Student: The target is a nicotinamidase-related amidase from the Terrabacteria group: MNIALLIIDVQEAFIGQRRGEQGYSNTFEYINETAALFRKAHKPVIIVRDIEGGDDENFQNVKELNVEDSDIEVLKEFSNSFWRTNLEEILKERNVDFVVLCGNAAEHCVLATYNGADERGYGVAMLQNGIFALHPNGLLDIFNNRSVISYQVISYMLNNL

The starting nanobody, numbered sequentially, is: EVQLVESGGGLVQPGGSLRLSCAASGFTVEYFILAWFRQAPGKEREGVSGILSLVDKTYYADSVKGRFTISSDNAKNTVYLQMNSLRPEDTAVYYCARILSFRGIKRNVVDADYWGKGTLVTVSS

Folding the sequences together gives this model.
């Protein structure tokens, strides 16, 4: 199974003002530690940025995201990270058949990308504790209706394969 | 197999122009970030410009902004670097690369998927 991590829209303009919120740092701990697992296992880490509103400093990734030189950048202008982007070409070239999603936001771009992956035949799951929701109960509906994977399961799979 | 083949280098006088070409095979240039790097003798390789034509995104290093223009002809699967108002300090071997992120150009990071062999540009009176 060739797995990749997609980190979606963790950009200053979208989530930077949430730094004071309870859980902000914890969510990035899960994102960053999961990305580290993928890199150590030589699995692709793909960082998606939405540039519909521009690509100035406000649309860069927040400083809390650990970015490495080996990470792949995908730029999008719509909610679905597959739509009018090079994401599928990147995944095909690397023979990826399963994607783990994290980032922002559960109800919008993460969900749209989940459905995009599923409809294209990828295995797909959302990273537990690695996703920001726009609304207080936004994760509950997603969690009940979409596949979720934990850091612990990923760690076991990548360290014992 | 992926190949990147640069051409168009040569000797030119200061103030002159050259157009470099990077012909790609084994992948479709439209969908990937193509970049130019250059390395002068005794210096580290530095990023010059990059393009992702799929979303019309380009990047230019400050030292070449306004003088160099990167473009793509997707029908020919080729990326170009139009270099105008050339200066002696532009003398270098110019390399085409397929890179993972525009960060690679900004930070002069050489973690590229694929490199061409380079084409020499000499700006001298």
């Amino acid at each position: 199974m060739n797995i990749a991590l997609l980190i979606i829209d963790v950009q200053e303009a979208f989530i930077g003002q949430r730094r004071g919120e309870q859980g902000y740092s914890n969510t990035f701990e899960y994102i960053n530690e999961t990305a580290a697992l993928f890199r150590k296992a030589h699995k692709p880490v793909i960082i998606v940025r939405d540039i519909e509103g521009g690509d100035d400093e406000n649309f860069q990734n927040v400083k809390e995201l650990n970015v490495e030189d080996s990470d792949i950048e995908v730029l999008k202008e719509f909610s679905n990270s597959f739509w009018r982007t090079n994401l599928e070409e990147i995944l095909k070239e690397r023979n990826v058949d399963f994607v783990v999603l994290c980032g922002n936001a559960a109800e919008h771009c993460v969900l749209a990308t989940y459905n995009g992956a599923d409809e294209r035949g990828y295995g797909v799951a959302m990273l537990q504790n690695g996703i920001f929701a726009l609304h207080p109960n936004g994760l509950l509906d997603i969690f009940n209706n979409r596949s979720v994977i934990s850091y612990q399961v990923i760690s076991y799979m990548l360290n014992n394969l | 197999e992926v190949q990147l083949v640069e051409s168009g280098g040569g000797l030119v006088q200061p103030g002159g122009s050259l157009r470099l070409s990077c012909a790609a095979s084994g992948f479709t240039v439209e969908y990937f970030i193509l970049a130019w790097f250059r390395q002068a003798p005794g210096k580290e390789r530095e990023g010059v410009s990059g393009i992702l034509s799929l979303v019309d995104k380009t990047y230019y290093a400050d030292s070449v902004k306004g003088r160099f223009t990167i473009s793509s002809d997707n029908a020919k699967n080729t990326v170009y670097l139009q270099m105008n108002s050339l200066r002696p300090e532009d003398t270098a071997v110019y390399y085409c690369a397929r890179i993972l992120s525009f960060r690679g150009i900004k930070r002069n990071v050489v973690d590229a998927d694929y490199w061409g062999k380079g084409t020499l540009v000499t700006v001298s009176s």

Tutor: Nothing here is measured; every structure and every effect on binding is a prediction.

Student: What's the predicted effect of R98Y+L100N on binding?

Tutor: Negative, strongly. In the starting design's CDR3, R98 forms a salt bridge with target E93, while L100 packs against target S70 and I72 and makes a backbone hydrogen bond with E73. Removing that charge and hydrophobic side chain together leaves no reliable docking arrangement.

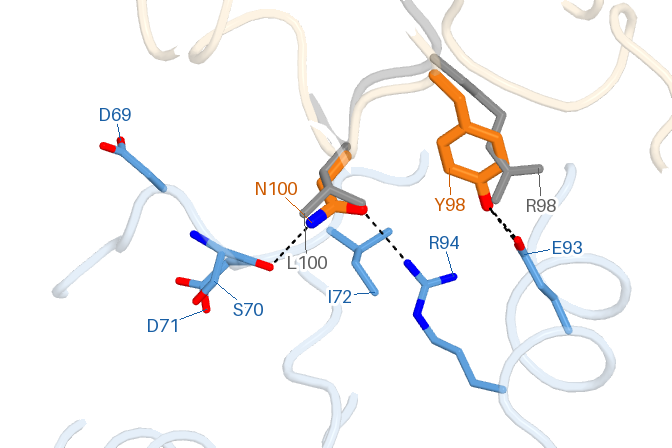
R98Y+L100N near target S70, I72 and E93, with old side chains gray, new ones orange and target residues blue. Only one of the repeated predictions is pictured each time, with dashes for its possible hydrogen bonds; some don't hold up in repeat predictions, and the text doesn't count them.

Student: Would Y31L+S53D+V109I bind better or worse than the starting design?

Tutor: Better, by prediction, so it becomes the incumbent. In CDR1, L31 keeps tyrosine's contacts with target N86 and E89, while D53 in CDR2 has no steady partner. The larger I109 in CDR3 rests against target D69, which valine only grazed. Binder L52 and V55 gain packing on target L75 and I51, respectively, perhaps outweighing losses such as binder R107's salt bridge to D69.

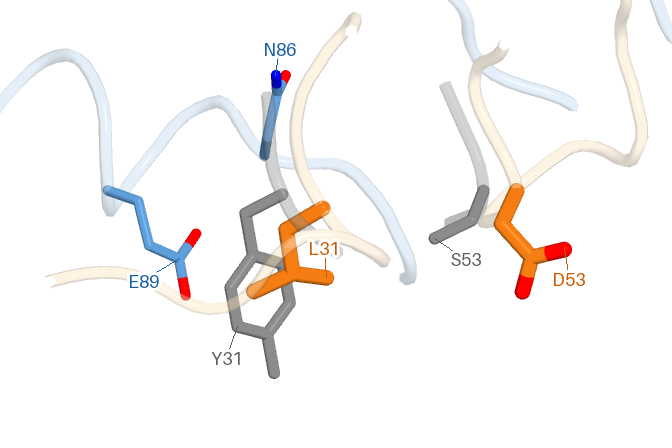
Y31L and S53D, shown with target N86 and E89.

Student: True or false: relative to the incumbent, F32Y would favor binding.

Tutor: False; it is predicted to disfavor binding. This CDR1 ring trades packing on target E89 for packing and a hydrogen bond with E93. The new bond may not repay the cost of stripping water from the hydroxyl.

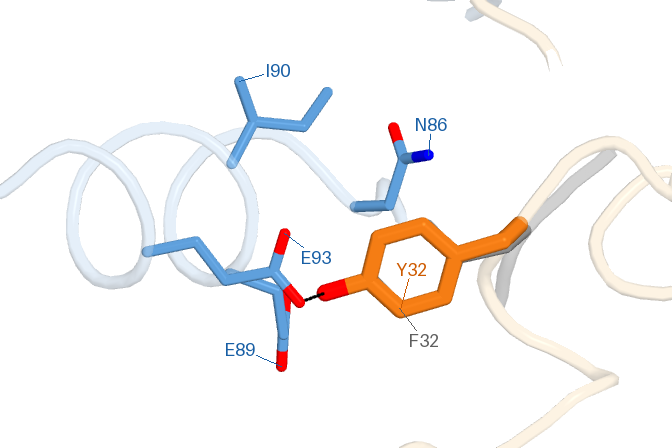
F32Y beside target N86, E89, I90 and E93.

Student: Does F32L+R103T sacrifice binding strength?

Tutor: Yes, a lot of predicted strength. L32 only brushes the target where phenylalanine packed. In CDR3, R103 lay against target V67 and hydrogen-bonded to the backbone of E68 and D71, but T103 holds nothing. Both replacements may be too small.

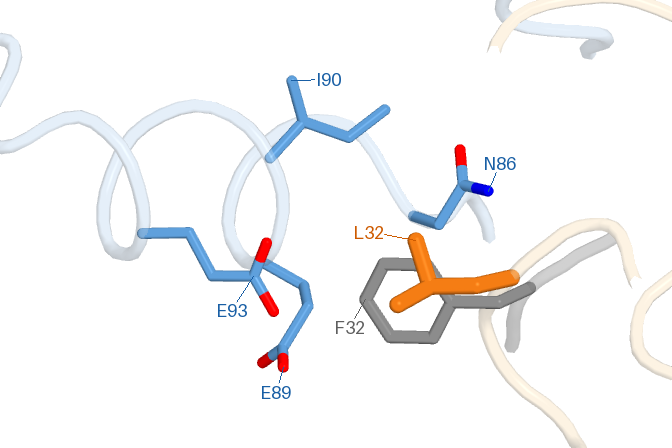
F32L with target N86, E89, I90 and E93.

Student: Will I33F+L52Q+I109W let the binder engage more strongly?

Tutor: No, less strongly in the prediction. In CDR1, F33 packs on target E73 and L75, where isoleucine only skimmed E73. But polar Q52 gives up leucine's hydrophobic contact with L75, W109 loosens from target D69, and binder F102 loses its backbone hydrogen bond to E73.

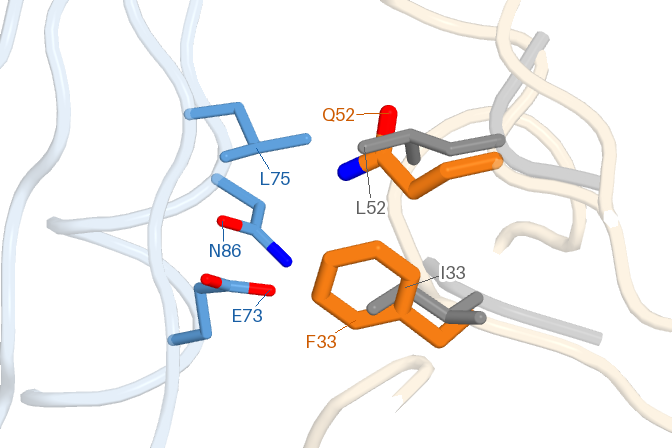
I33F and L52Q near target E73, L75 and N86.

Student: What's the expected effect of I33R alone?

Tutor: Sharply negative. Arginine gains a salt bridge and a hydrogen bond with target E73, but binder S101 loses its hold on that residue, and binder L52 leaves target L75. The long side chain probably displaces neighbors that already fit.

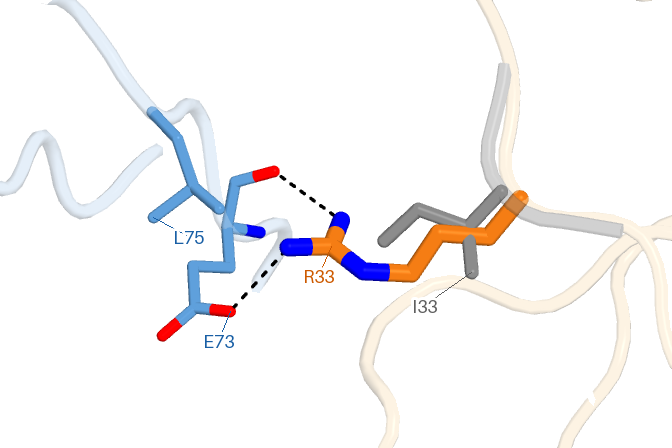
I33R beside target E73 and L75.

Student: Would L31G+F32D+L54D+S101Y bind better or worse?

Tutor: Far worse by prediction, with no dependable placement on the target. The changes remove side chains that packed on target E89 and T85, plus the serine bonded to E73. Two new aspartates may also be repelled by this acidic surface.

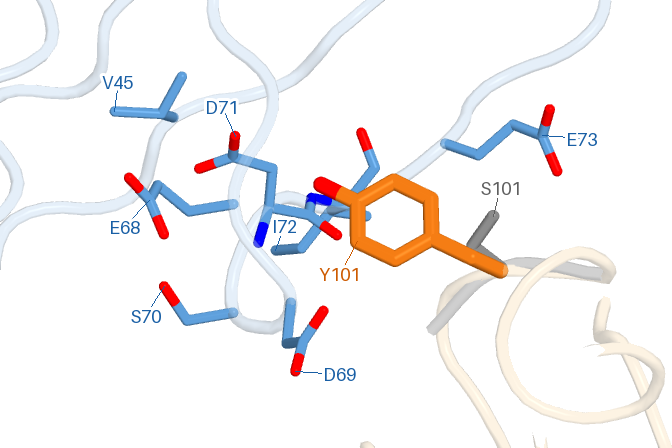
S101Y overlaid on the incumbent's pose, with target residues including I72 and E73.

Student: True or false: I33V+L100F+S101R+D111Y would favor binding.

Tutor: False; predicted binding suffers heavily, and no convincing complex forms. Binder I33 and D111 had only glancing contacts, whereas L100 and S101 sat against the target's I72–E73 strand. Extra bulk there is a plausible cause, though no change is isolated.

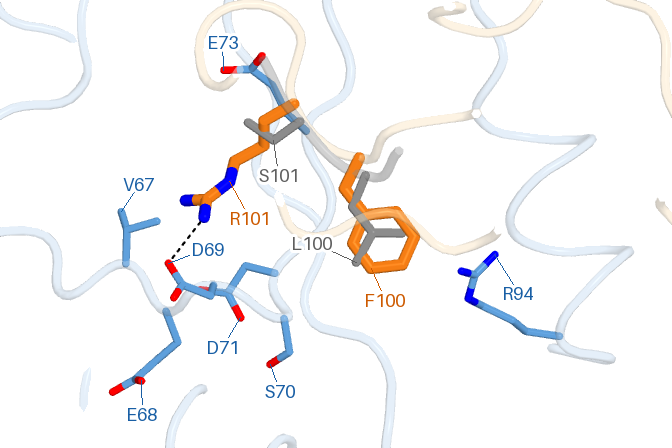
L100F and S101R near target S70, D71 and E73.

Student: Does R98Y by itself sacrifice binding strength?

Tutor: Yes, severely in the prediction. Tyrosine cannot reproduce the salt bridge to target E93, and again there is no trustworthy pose. This change suffices without L100N, suggesting that the charge pair anchors the binder.

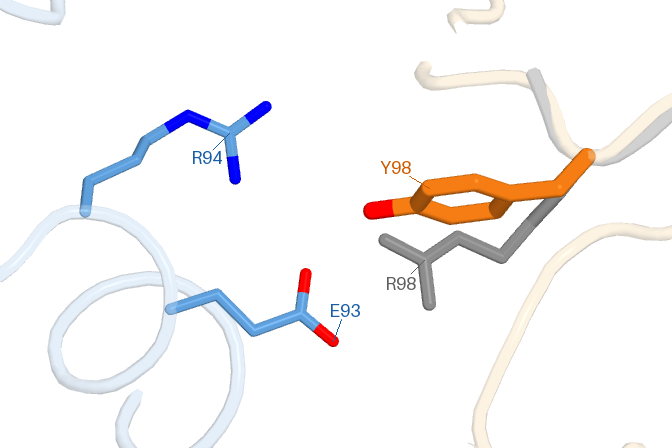
R98Y overlaid on the incumbent's pose, with target E93 and R94.

Student: Will L34M+D111R make the binder engage more strongly?

Tutor: Yes, it is predicted to, and this mutant takes over as incumbent. Position 34 in CDR1 has no steady target contact either way. In CDR3, D111 grazed target D69, whereas R111 packs on S70. A positive charge probably suits that acidic loop, although binder R103 loses its hydrogen bonds there and M34 may contribute too.

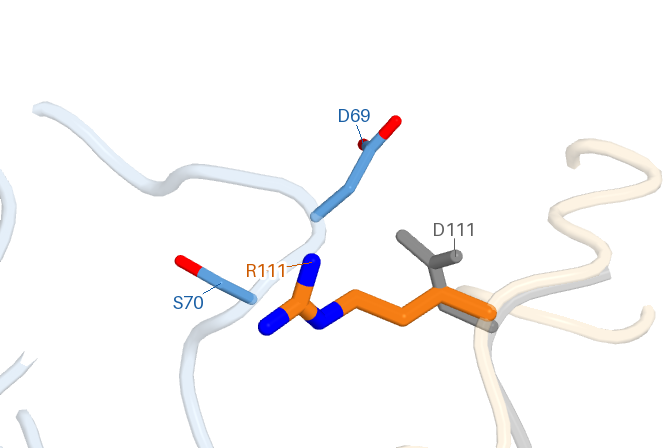
D111R beside target D69 and S70.

Student: What's the predicted effect of R107Q?

Tutor: Positive, so it joins the incumbent. Neither the incumbent's arginine nor the glutamine at this CDR3 position touches the target consistently, so contacts don't explain the gain.

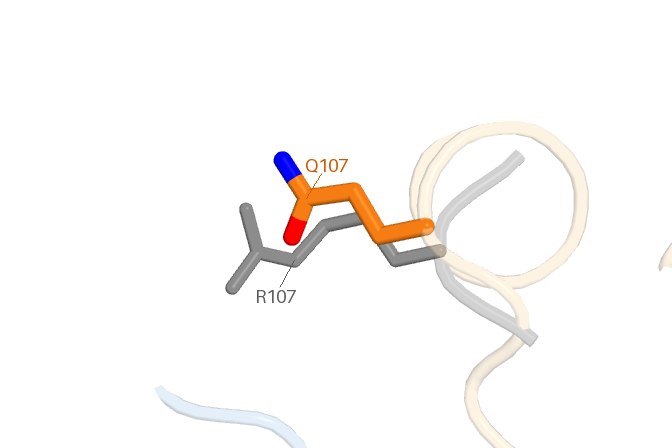
R107Q, with no target residue close enough to draw.

Student: Would E30R bind better or worse?

Tutor: Neither; it is predicted to be about the same, and the incumbent stays. This CDR1 position has no lasting target contact with either charge.

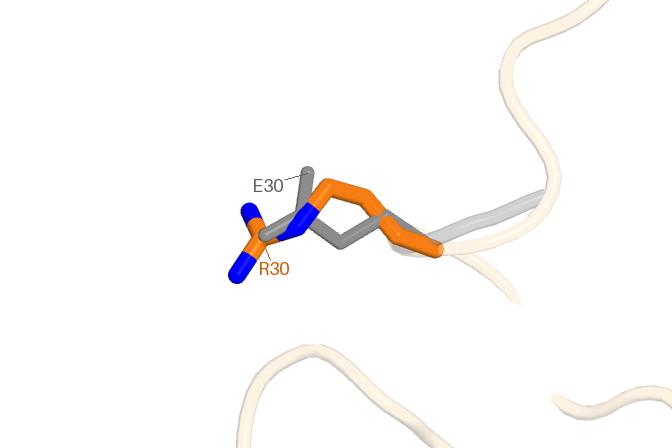
E30R, with no target residue within drawing range.

Student: True or false: F32R+L52Y+F102L would favor binding.

Tutor: False; a large loss is predicted. R32 replaces light contacts with packing on target I90 and a salt bridge to E93, and Y52 keeps target L75 while adding a hydrogen bond to N86. However, L102 and binder K57 both lose L75, and binder S101 loses its hydrogen bond to target E73. The new polar contacts apparently cannot compensate.

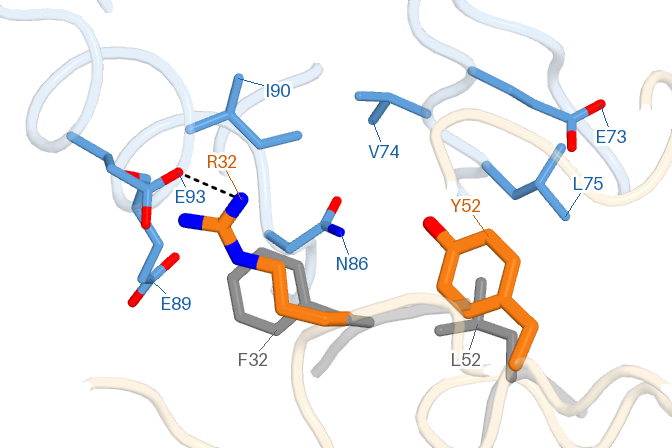
F32R and L52Y among target L75, N86, I90 and E93.

Student: Does K106Q sacrifice binding strength?

Tutor: No, predicted strength is preserved, but the change isn't adopted. Neither side chain at this CDR3 position has a steady target partner.

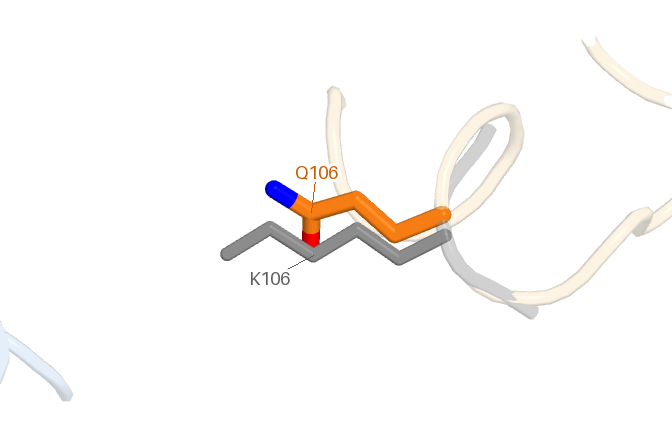
K106Q, with no target residue near enough to show.

Student: Will F32S+L54F+L100Y+D113Q give stronger engagement?

Tutor: No, it is expected to be much weaker. Q113 in CDR3 forfeits aspartate's salt bridge with target R94, and Y100 keeps target I72 but loses S70. F54 shifts from target T85 to R84, S32 makes only faint contact, and binder V55 leaves target L75. The broken charge pair is one suspect among several.

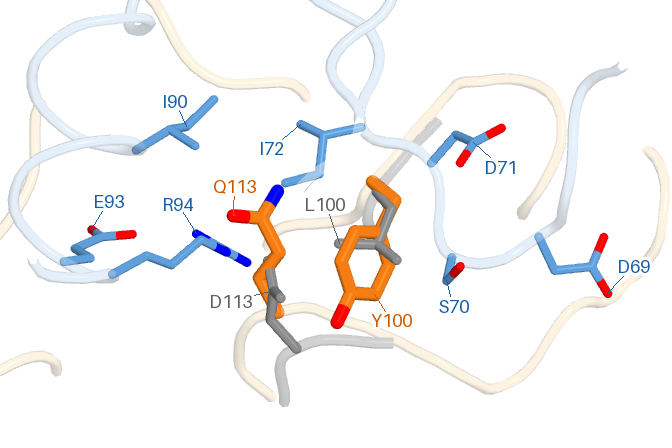
L100Y and D113Q near target S70, I72 and R94.

Student: What's the predicted effect of T28S+I105V+K106Q+R111K?

Tutor: Positive, making this the incumbent. K111 packs on target S70 as arginine did and keeps the positive charge. The other three positions have no steady target contact before or after, and K106Q alone was neutral, so the contacts leave this improvement unexplained.

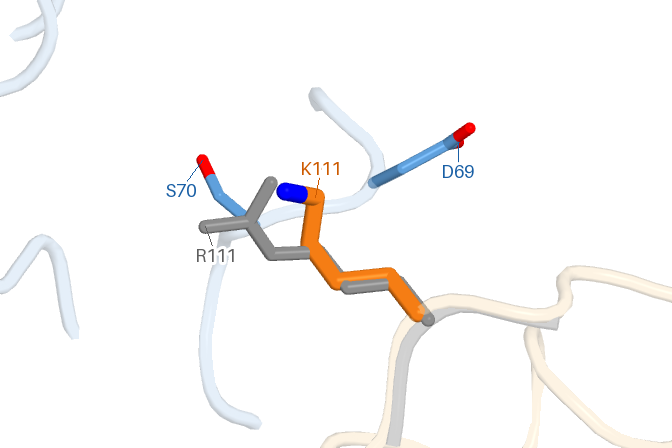
R111K beside target D69 and S70.

Student: Which design comes out best overall?

Tutor: That last mutant, predicted to bind far better than the start, with a confidently modelled interface. It carries T28S+Y31L+L34M+S53D+I105V+K106Q+R107Q+V109I+D111K, and its sequence is: EVQLVESGGGLVQPGGSLRLSCAASGFSVELFIMAWFRQAPGKEREGVSGILDLVDKTYYADSVKGRFTISSDNAKNTVYLQMNSLRPEDTAVYYCARILSFRGVQQNIVKADYWGKGTLVTVSS

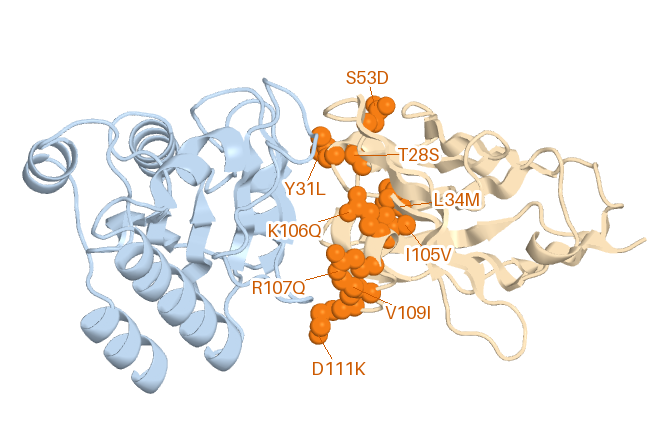
The final complex, target pale blue and binder pale orange, with side chains that differ from the start as orange spheres.

Student: So what does this target want from a binder?

Tutor: The predictions favor a CDR3 lying along the target's I72–E73 strand, with leucine at 100, a small hydrogen-bonding serine at 101 and an aromatic ring at 102. Binder F102, L52 and V55 supply hydrophobic packing around target L75, while binder L31 and F32 rest against the helix bearing E89 and E93.

They also favor matched charges: binder R98 with target E93, the best-supported pair, and binder D113 and K57 with target R94 and D55, respectively. The target's loop around D69 appears to suit long, positive side chains at binder positions 103 and 111, with isoleucine at 109.

They disfavor tyrosine at binder positions 32 and 98, arginine at 33 and, on the weaker evidence of combined changes, bulkier residues at 100 and 101. Above all, they argue against adding a salt bridge or hydrogen bond at the expense of existing contacts with target E73 and L75.